# Replacements in a minibinder against Chitinophaga TsaE

The target was the tRNA threonylcarbamoyladenosine biosynthesis protein TsaE from Chitinophaga.

Target sequence: MEWTFSQEELSATAASFWQHYKGQHIFTLEGPMGAGKTTFVKALCAARGVEDATASPTFSIINEYAFSENGQQYSIYHLDLYRLKDEEEAIAAGVEDTLYREHAISFVEWPDIISDLLPPETVRLQLSVLPDKKRLLRVG

Starting minibinder: GATPEQVAAFREFVRRKLRLIRGSPIDPTEEQIIGFFRRMARRRLGPDYPDADLLRMIAEVAAE

Structure prediction before any mutation:
């Protein structure tokens, strides 16, 4: 599954993404620095009804965004594991607990140190920059 | 060793994960599924939890 999109198409792409993956809970997100990974996650949050970014990346490796859907509270977690050394540090930071929390969706950047914690149904996302400055989102 | 309470909790974890896998557009192999549950059992039930008991649990839950 692939999407090619411009900045102007970001919201529509996020909506289309959820039409295909709304039932899934754990995603990895890889791509070069500056590809727009954080911007994309925020667009995905907005497409689910998140109104407020409540966390700062400089103070936390786990950022939480809350939304309600059909009267149920959910959370989207954006995990950036770049600064962590190994699986044990990630577990101590609450990464495993977050991945398996009920009513939770996780997007994991830099997932290699927790590859053994990721369930086999994890959806792997790759975001890349095309020559015309558009983005390519690929699943798989 | 693992307590009966820990084993029951892990069985519920297996049930929830298998349900998610069945609904997933990602089609993992049996080997990937079993490998995942082996790693999680080692962490949650201990490194000495019998593999035969784990495989039986997975098969029983899968047949529900």
């Amino acid at each position: 599954m692939e999407w090619t999109f411009s900045q102007e198409e970001l919201s529509a792409t996020a909506a289309s993404f959820w039409q295909h993956y709304k039932g899934q809970h754990i995603f990895t997100l890889e791509g070069p620095m500056g590809a727009g990974k954080t911007t994309f996650v925020k667009a995905l949050c907005a497409a689910r009804g998140v109104e407020d970014a409540t966390a700062s990346p400089t103070f936390s490796i786990i950022n939480e965004y809350a939304f309600s859907e059909n009267g149920q509270q959910y959370s989207i977690y954006h995990l950036d594991l770049y600064r962590l050394k190994d699986e044990e540090e990630a577990i101590a930071a609450g990464v495993e607990d977050t991945l398996y929390r009920e009513h939770a969706i996780s997007f994991v950047e830099w997932p290699d140190i927790i590859s053994d914690l990721l369930p086999p149904e994890t959806v792997r996302l790759q975001l890349s920059v095309l020559p015309d400055k558009k983005r390519l989102l690929r699943v798989g | 060793g693992a307590t009966p309470e820990q084993v029951a909790a892990f069985r519920e974890f297996v049930r929830r994960k298998l349900r998610l896998i069945r609904g997933s557009p990602i089609d993992p192999t049996e080997e990937q599924i079993i490998g995942f549950f082996r790693r999680m059992a080692r962490r949650r039930l201990g490194p000495d939890y019998p593999d035969a008991d784990l495989l039986r649990m997975i098969a029983e839950v899968a047949a529900e």

All structures and changes in binding described here were predicted, not measured.

## K17W/R43F

Binder K17, in helix 1, lay against target Y100 and P119 and formed a salt bridge with E121. Binder R43, in helix 2, touched target I91 and L117 and paired with E96. With both made aromatic, the binder's predicted engagement was impaired, and the starting design remained the current lead. The mutant could not be placed reliably. Added bulk or lost charge may have been responsible, at either position.

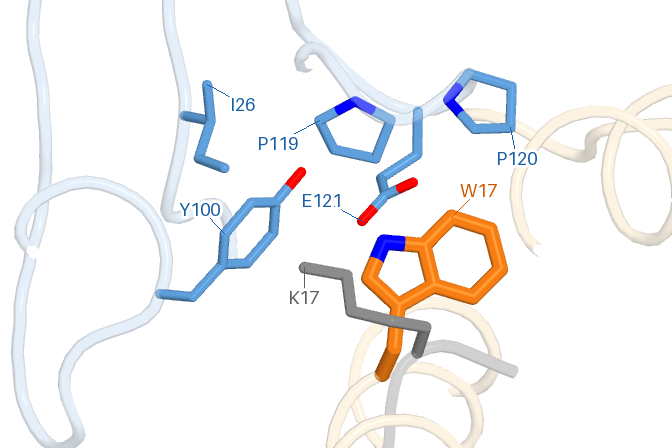
K17W near target Y100, P119 and E121, with the old side chain gray, the new one orange and target residues blue. Dashes in these pictures mark polar contacts in a single prediction; the description keeps to bonds found in a majority of the models.

## R43L

Leucine replaced binder R43, which had reached target I91, L117 and E96. Predicted affinity held about steady, and the current lead was kept. Leucine retained only the I91 contact, suggesting that this salt bridge to E96 was dispensable, perhaps because binder R44 also paired with that glutamate.

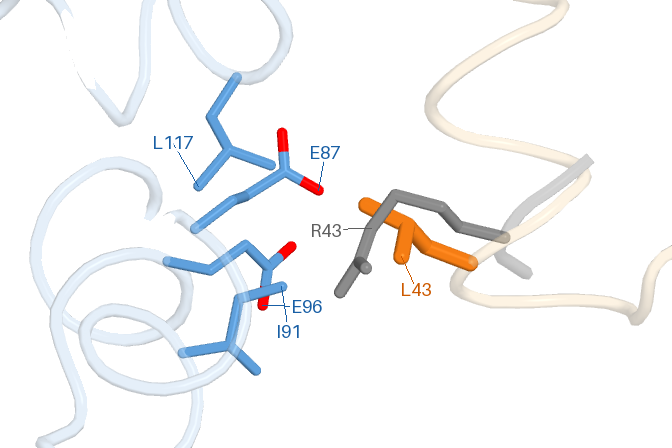
R43L beside target E87, I91, E96 and L117.

## R43K

The same binder arginine became lysine, keeping a positive charge at the position facing target E96. The computed consequence for complex formation was a large loss, and the replacement was dropped. No dependable binding arrangement emerged. Charge alone apparently did not suffice, but the contacts did not explain why lysine fared so much worse than leucine.

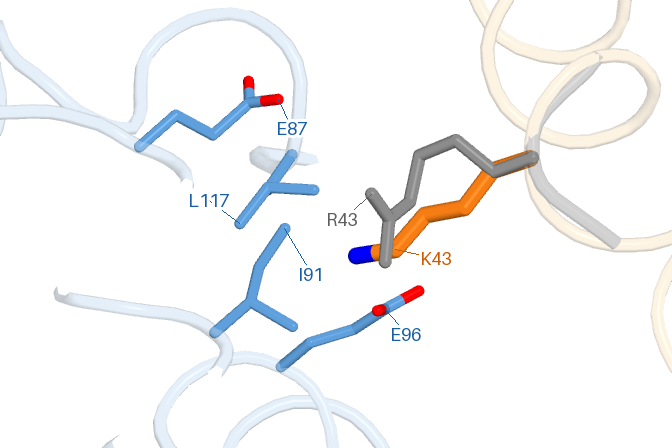
R43K laid onto the earlier design's pose, near target I91, E96 and L117.

## I21L/R44N

Binder I21, in helix 1, rested on target P120 and E121, while binder R44, in helix 2, formed a salt bridge with target E96. According to the prediction, the double mutant bound far worse than the current lead, which was retained. Its position on the target was uncertain. Leucine branches differently from isoleucine, and asparagine is short and neutral, so either altered fit or the missing ion pair could have mattered.

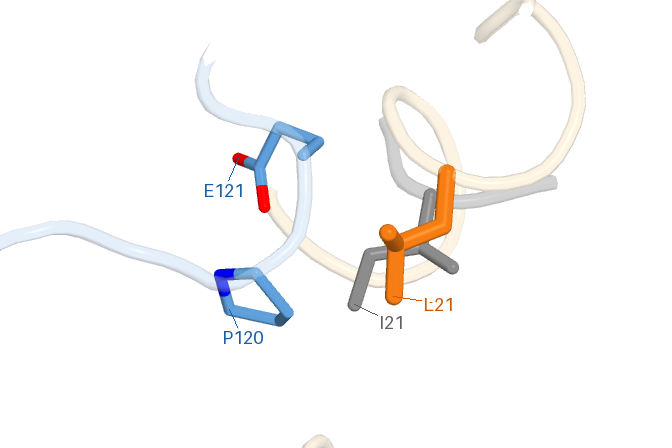
I21L next to target P120 and E121.

## P28W

Binder P28, in the loop between helices 1 and 2, sat against target P120. When the binder took on tryptophan here, its expected engagement was severely impaired, and proline stayed. The complex could not be modelled with confidence. Proline may have held the loop in shape, or the large indole may have lacked room.

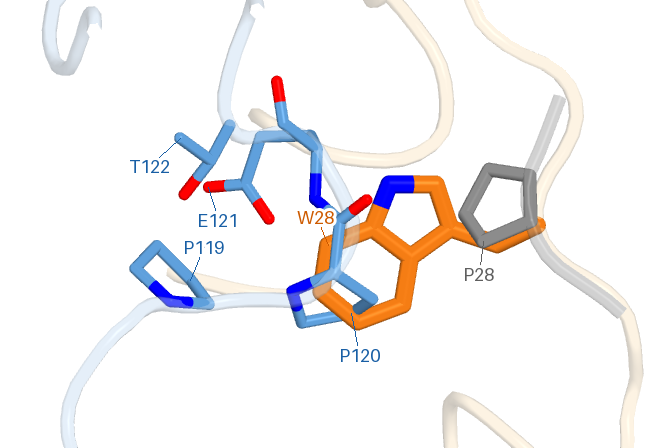
P28W laid onto the earlier design's pose, near target P119, P120, E121 and T122.

## S24D

Aspartate replaced the binder's loop residue S24, which had hydrogen-bonded to target Q24. Predicted affinity fell sharply, and the mutant was set aside. There was no trustworthy structure to inspect, but a larger, negatively charged side chain could have been hard to accommodate near target E121.

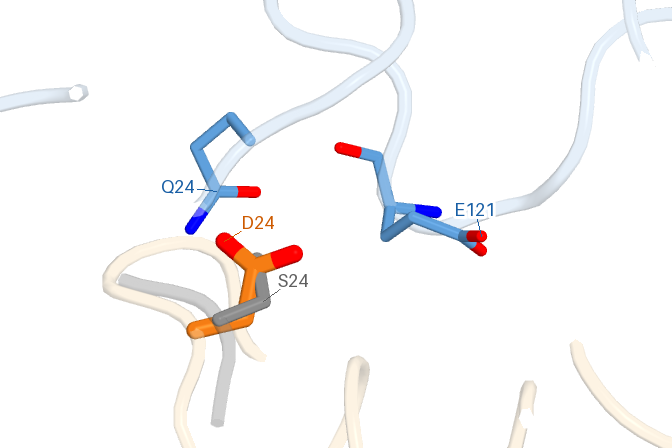
S24D with target Q24 and E121.

## K17Q/G23E

Both replacements were in helix 1. Binder K17 had contacted target Y100, P119 and E121, whereas binder G23 only grazed target Q24. The predicted result was a large gain in complex formation, and this mutant became the current lead.

Binder Q17 still touched target Y100 but gave up the P119 contact and the E121 salt bridge. Binder E23 remained at the fringe of target Q24, and binder S24 gained contact with target E121. Neutral glutamine may have been easier to bury than lysine, and replacing flexible glycine may have steadied the helix end. Neither replacement was tested alone, so the credit could not be divided.

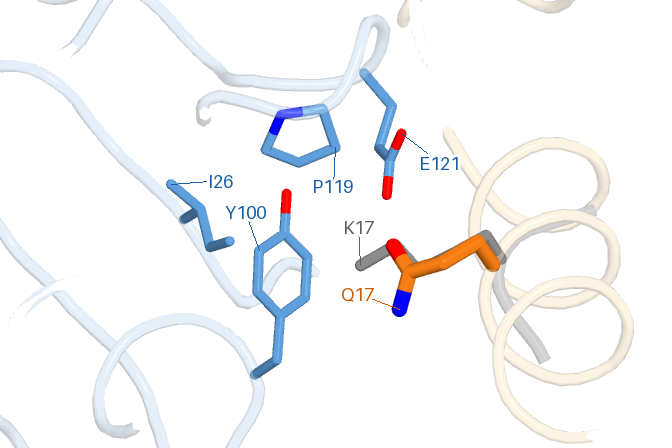
K17Q among target I26, Y100, P119 and E121.

## R39E

Binder R39, in helix 2, lay along target D116, forming a salt bridge with its side chain and a hydrogen bond with its backbone. The glutamate mutant was predicted to bind far worse than the current lead and was not kept. It had no well-defined placement. Reversing the charge probably turned attraction to D116 into repulsion, besides removing a hydrogen-bond donor.

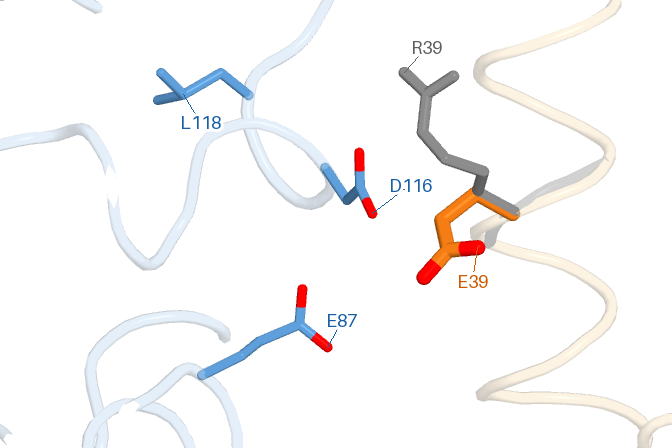
R39E laid onto the earlier design's pose, near target E87, D116 and L118.

## R16K

Binder R16, in helix 1, leaned on target E102 and formed a salt bridge with it. With lysine there, modelled engagement was roughly preserved, and the current lead stood. Lysine kept the salt bridge without the close packing, so the two basic residues seemed interchangeable for this pairing.

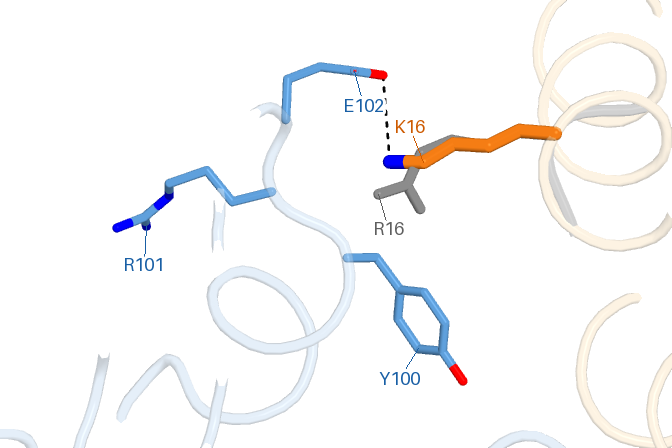
R16K beside target Y100, R101 and E102.

## S24M

Methionine replaced binder S24, which now touched target E121 as well as hydrogen-bonding to Q24. Computed affinity dropped steeply, so serine was retained. Methionine reached target P120 and E121 but lost the hydrogen bond. Although binder L20 gained contact with target E121, binder P25 parted from target Q24 and binder I26 from target E121. The longer side chain appeared to unseat the loop.

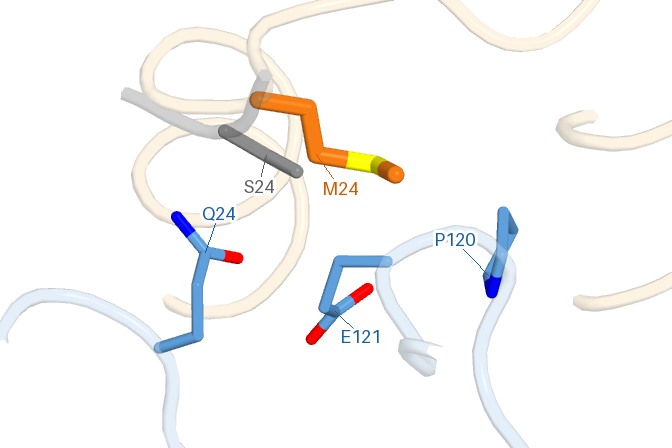
S24M near target Q24, P120 and E121.

## P25R/I26L

In the binder's loop, P25 touched target Q24, and I26 lay against target E121 and V123. Replacing both brought a predicted loss in complex formation, and neither replacement was carried forward.

Binder L26 kept the same partners. Binder R25 and R16 formed new hydrogen bonds to the target backbone, at H20 and R101 respectively, but the bond from binder S24 to target Q24 disappeared. Losing proline may have loosened the loop, though an effect of the leucine could not be excluded.

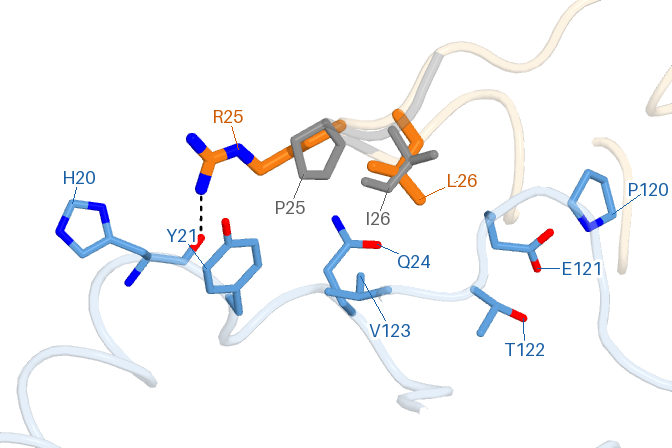
P25R/I26L with target H20, Y21, Q24, E121 and V123.

## L20R

Binder L20, in helix 1, rested against target H25. According to the prediction, the arginine mutant bound better than the current lead, and it took over that role, carrying K17Q/G23E with it.

Binder R20 kept the H25 contact and added hydrogen bonds to the backbone of target L99 and R101. Arginine probably suited this site because its hydrocarbon stem could stand in for leucine while its guanidinium tip reached backbone carbonyls.

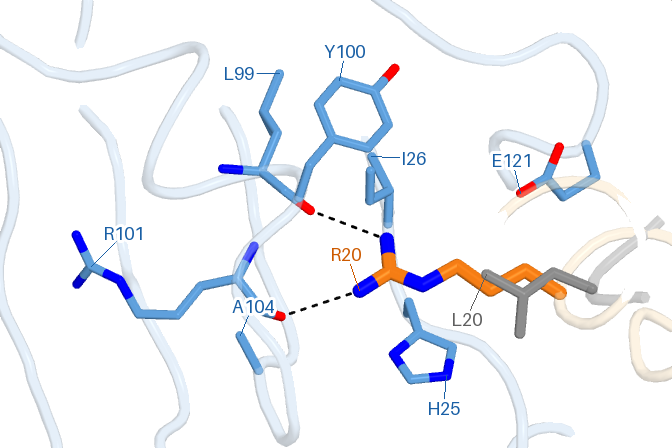
L20R among target H25, L99, Y100 and R101.

## Q32Y/R44H

In the binder's helix 2, Q32 only brushed target P120, and R44 paired with target E96. Once the binder took on both replacements, its predicted engagement was impaired, leaving the current lead in place.

Binder Y32 and I33 now met target P120, and binder M40 met target Y100. However, binder H44 offered target E96 a hydrogen bond in place of the salt bridge, and binder P25 left target Y21. These losses may have outweighed the added packing, but neither replacement was isolated.

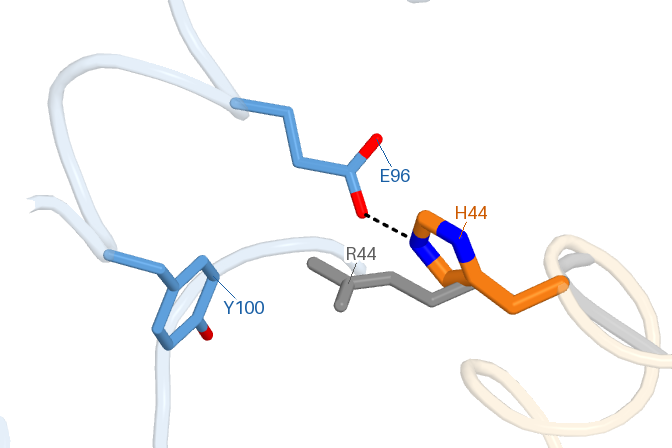
R44H beside target E96 and Y100.

## R16L

Leucine replaced binder R16, the salt-bridge partner of target E102. Predicted affinity rose, and the mutant became the current lead.

Binder L16 settled against target Y100, which binder Q17 no longer touched, and binder R19 took over the salt bridge to target E102. The likely advantage was a hydrophobic contact with the tyrosine ring while a neighbor supplied the charge. By comparison, lysine had merely maintained the original pairing.

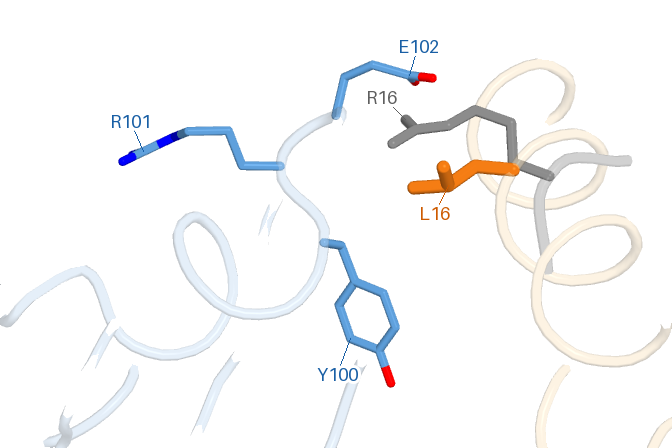
R16L near target Y100, R101 and E102.

## S24E

Binder S24, still hydrogen-bonded to target Q24 and touching E121, became glutamate. The computed consequence was a large loss in complex formation, and the replacement was discarded.

Glutamate hydrogen-bonded to target Q24 and H25, yet binder I21, P25 and I26 lost contact with target E121, Y21 and V123, respectively. Together with the aspartate and methionine mutants, this suggested that the loop needed a small residue here, whatever bonds a larger one could form.

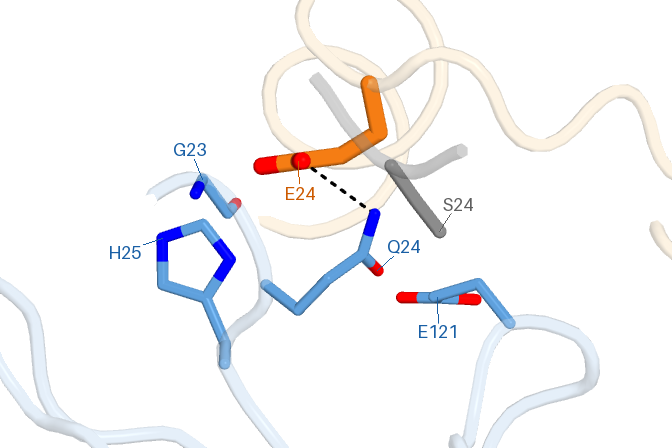
S24E with target G23, Q24, H25 and E121.

## F36V

Binder F36, in helix 2, spanned target Y100, L118, P119 and P120. The valine mutant was predicted to bind far worse than the current lead, so phenylalanine stayed.

Valine reached only Y100 and P120. Helix 1 gained some contacts, but binder L16, R19 and R20 lost their links to target Y100, E102 and L99, respectively. The aromatic ring probably both filled the hydrophobic patch and helped position the neighboring helix.

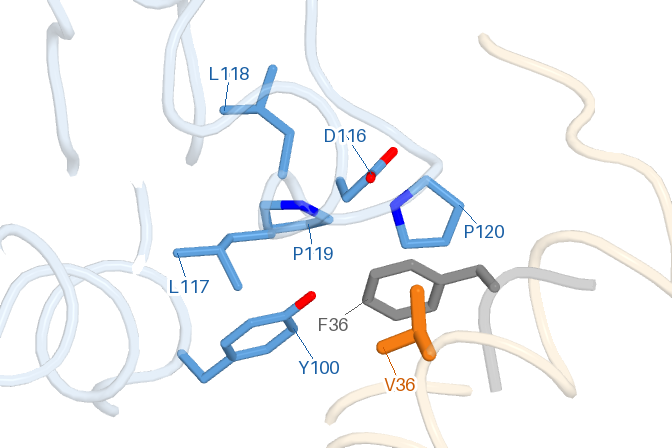
F36V among target Y100, L118, P119 and P120.

## R20L

Binder R20, which touched target H25 and bonded to the backbone of L99 and R101, was returned to leucine. Modelled engagement was severely impaired, and arginine was kept.

Leucine held on to H25 but could not form those hydrogen bonds. Despite new contacts from binder I21 and P25, binder L16, R19 and P28 parted from target Y100, E102 and E121, respectively. The arrangement gained with R16L may therefore have depended on R20, which would explain why this loss exceeded the earlier gain from L20R.

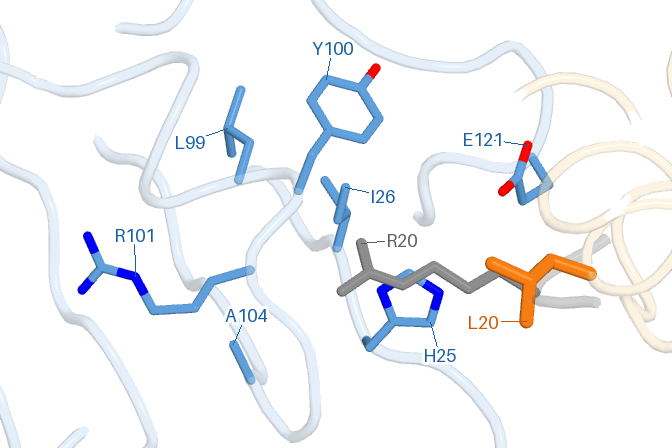
R20L beside target H25, L99, Y100 and R101.

## R16L/K17Q/L20R/G23E

The best design overall carried these four replacements, all in helix 1, and was predicted to bind far better than the starting design. Its interface was modelled with confidence and included a hydrogen bond from binder Q17 to target E121.

Final sequence: GATPEQVAAFREFVRLQLRRIRESPIDPTEEQIIGFFRRMARRRLGPDYPDADLLRMIAEVAAE

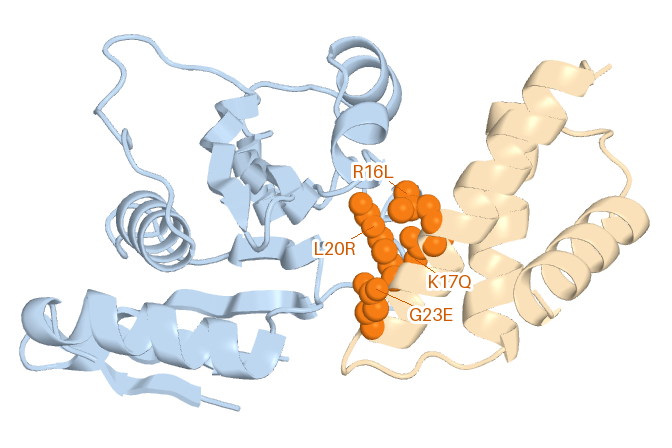
The whole final complex, with the target pale blue, the binder pale orange and the side chains of R16L/K17Q/L20R/G23E as orange spheres.

## What the predictions favored

The predictions favored a hydrophobic center, with aromatic binder F36 covering target Y100 and L118 to P120, and binder F13 and L16 also meeting Y100. Around it, binder arginines supplied polar anchors: R20 to the target backbone at L99 and R101, R19 to E102, R39 to D116, and R44 to E96. Binder Q17 and E23 were favored as a pair, and position 43 accepted arginine or leucine. The binder's loop did best with small, polar S24 and with P25, I26 and P28 left intact.

The clearest things to avoid in the binder were larger residues at 24, tryptophan at 28, a small side chain at 36, an acid at 39, lysine at 43 and loss of arginine at 20. Replacing R44 was also disfavored, though only in double mutants. New contacts generally did not improve predicted binding when they came at the expense of the loop's existing ones.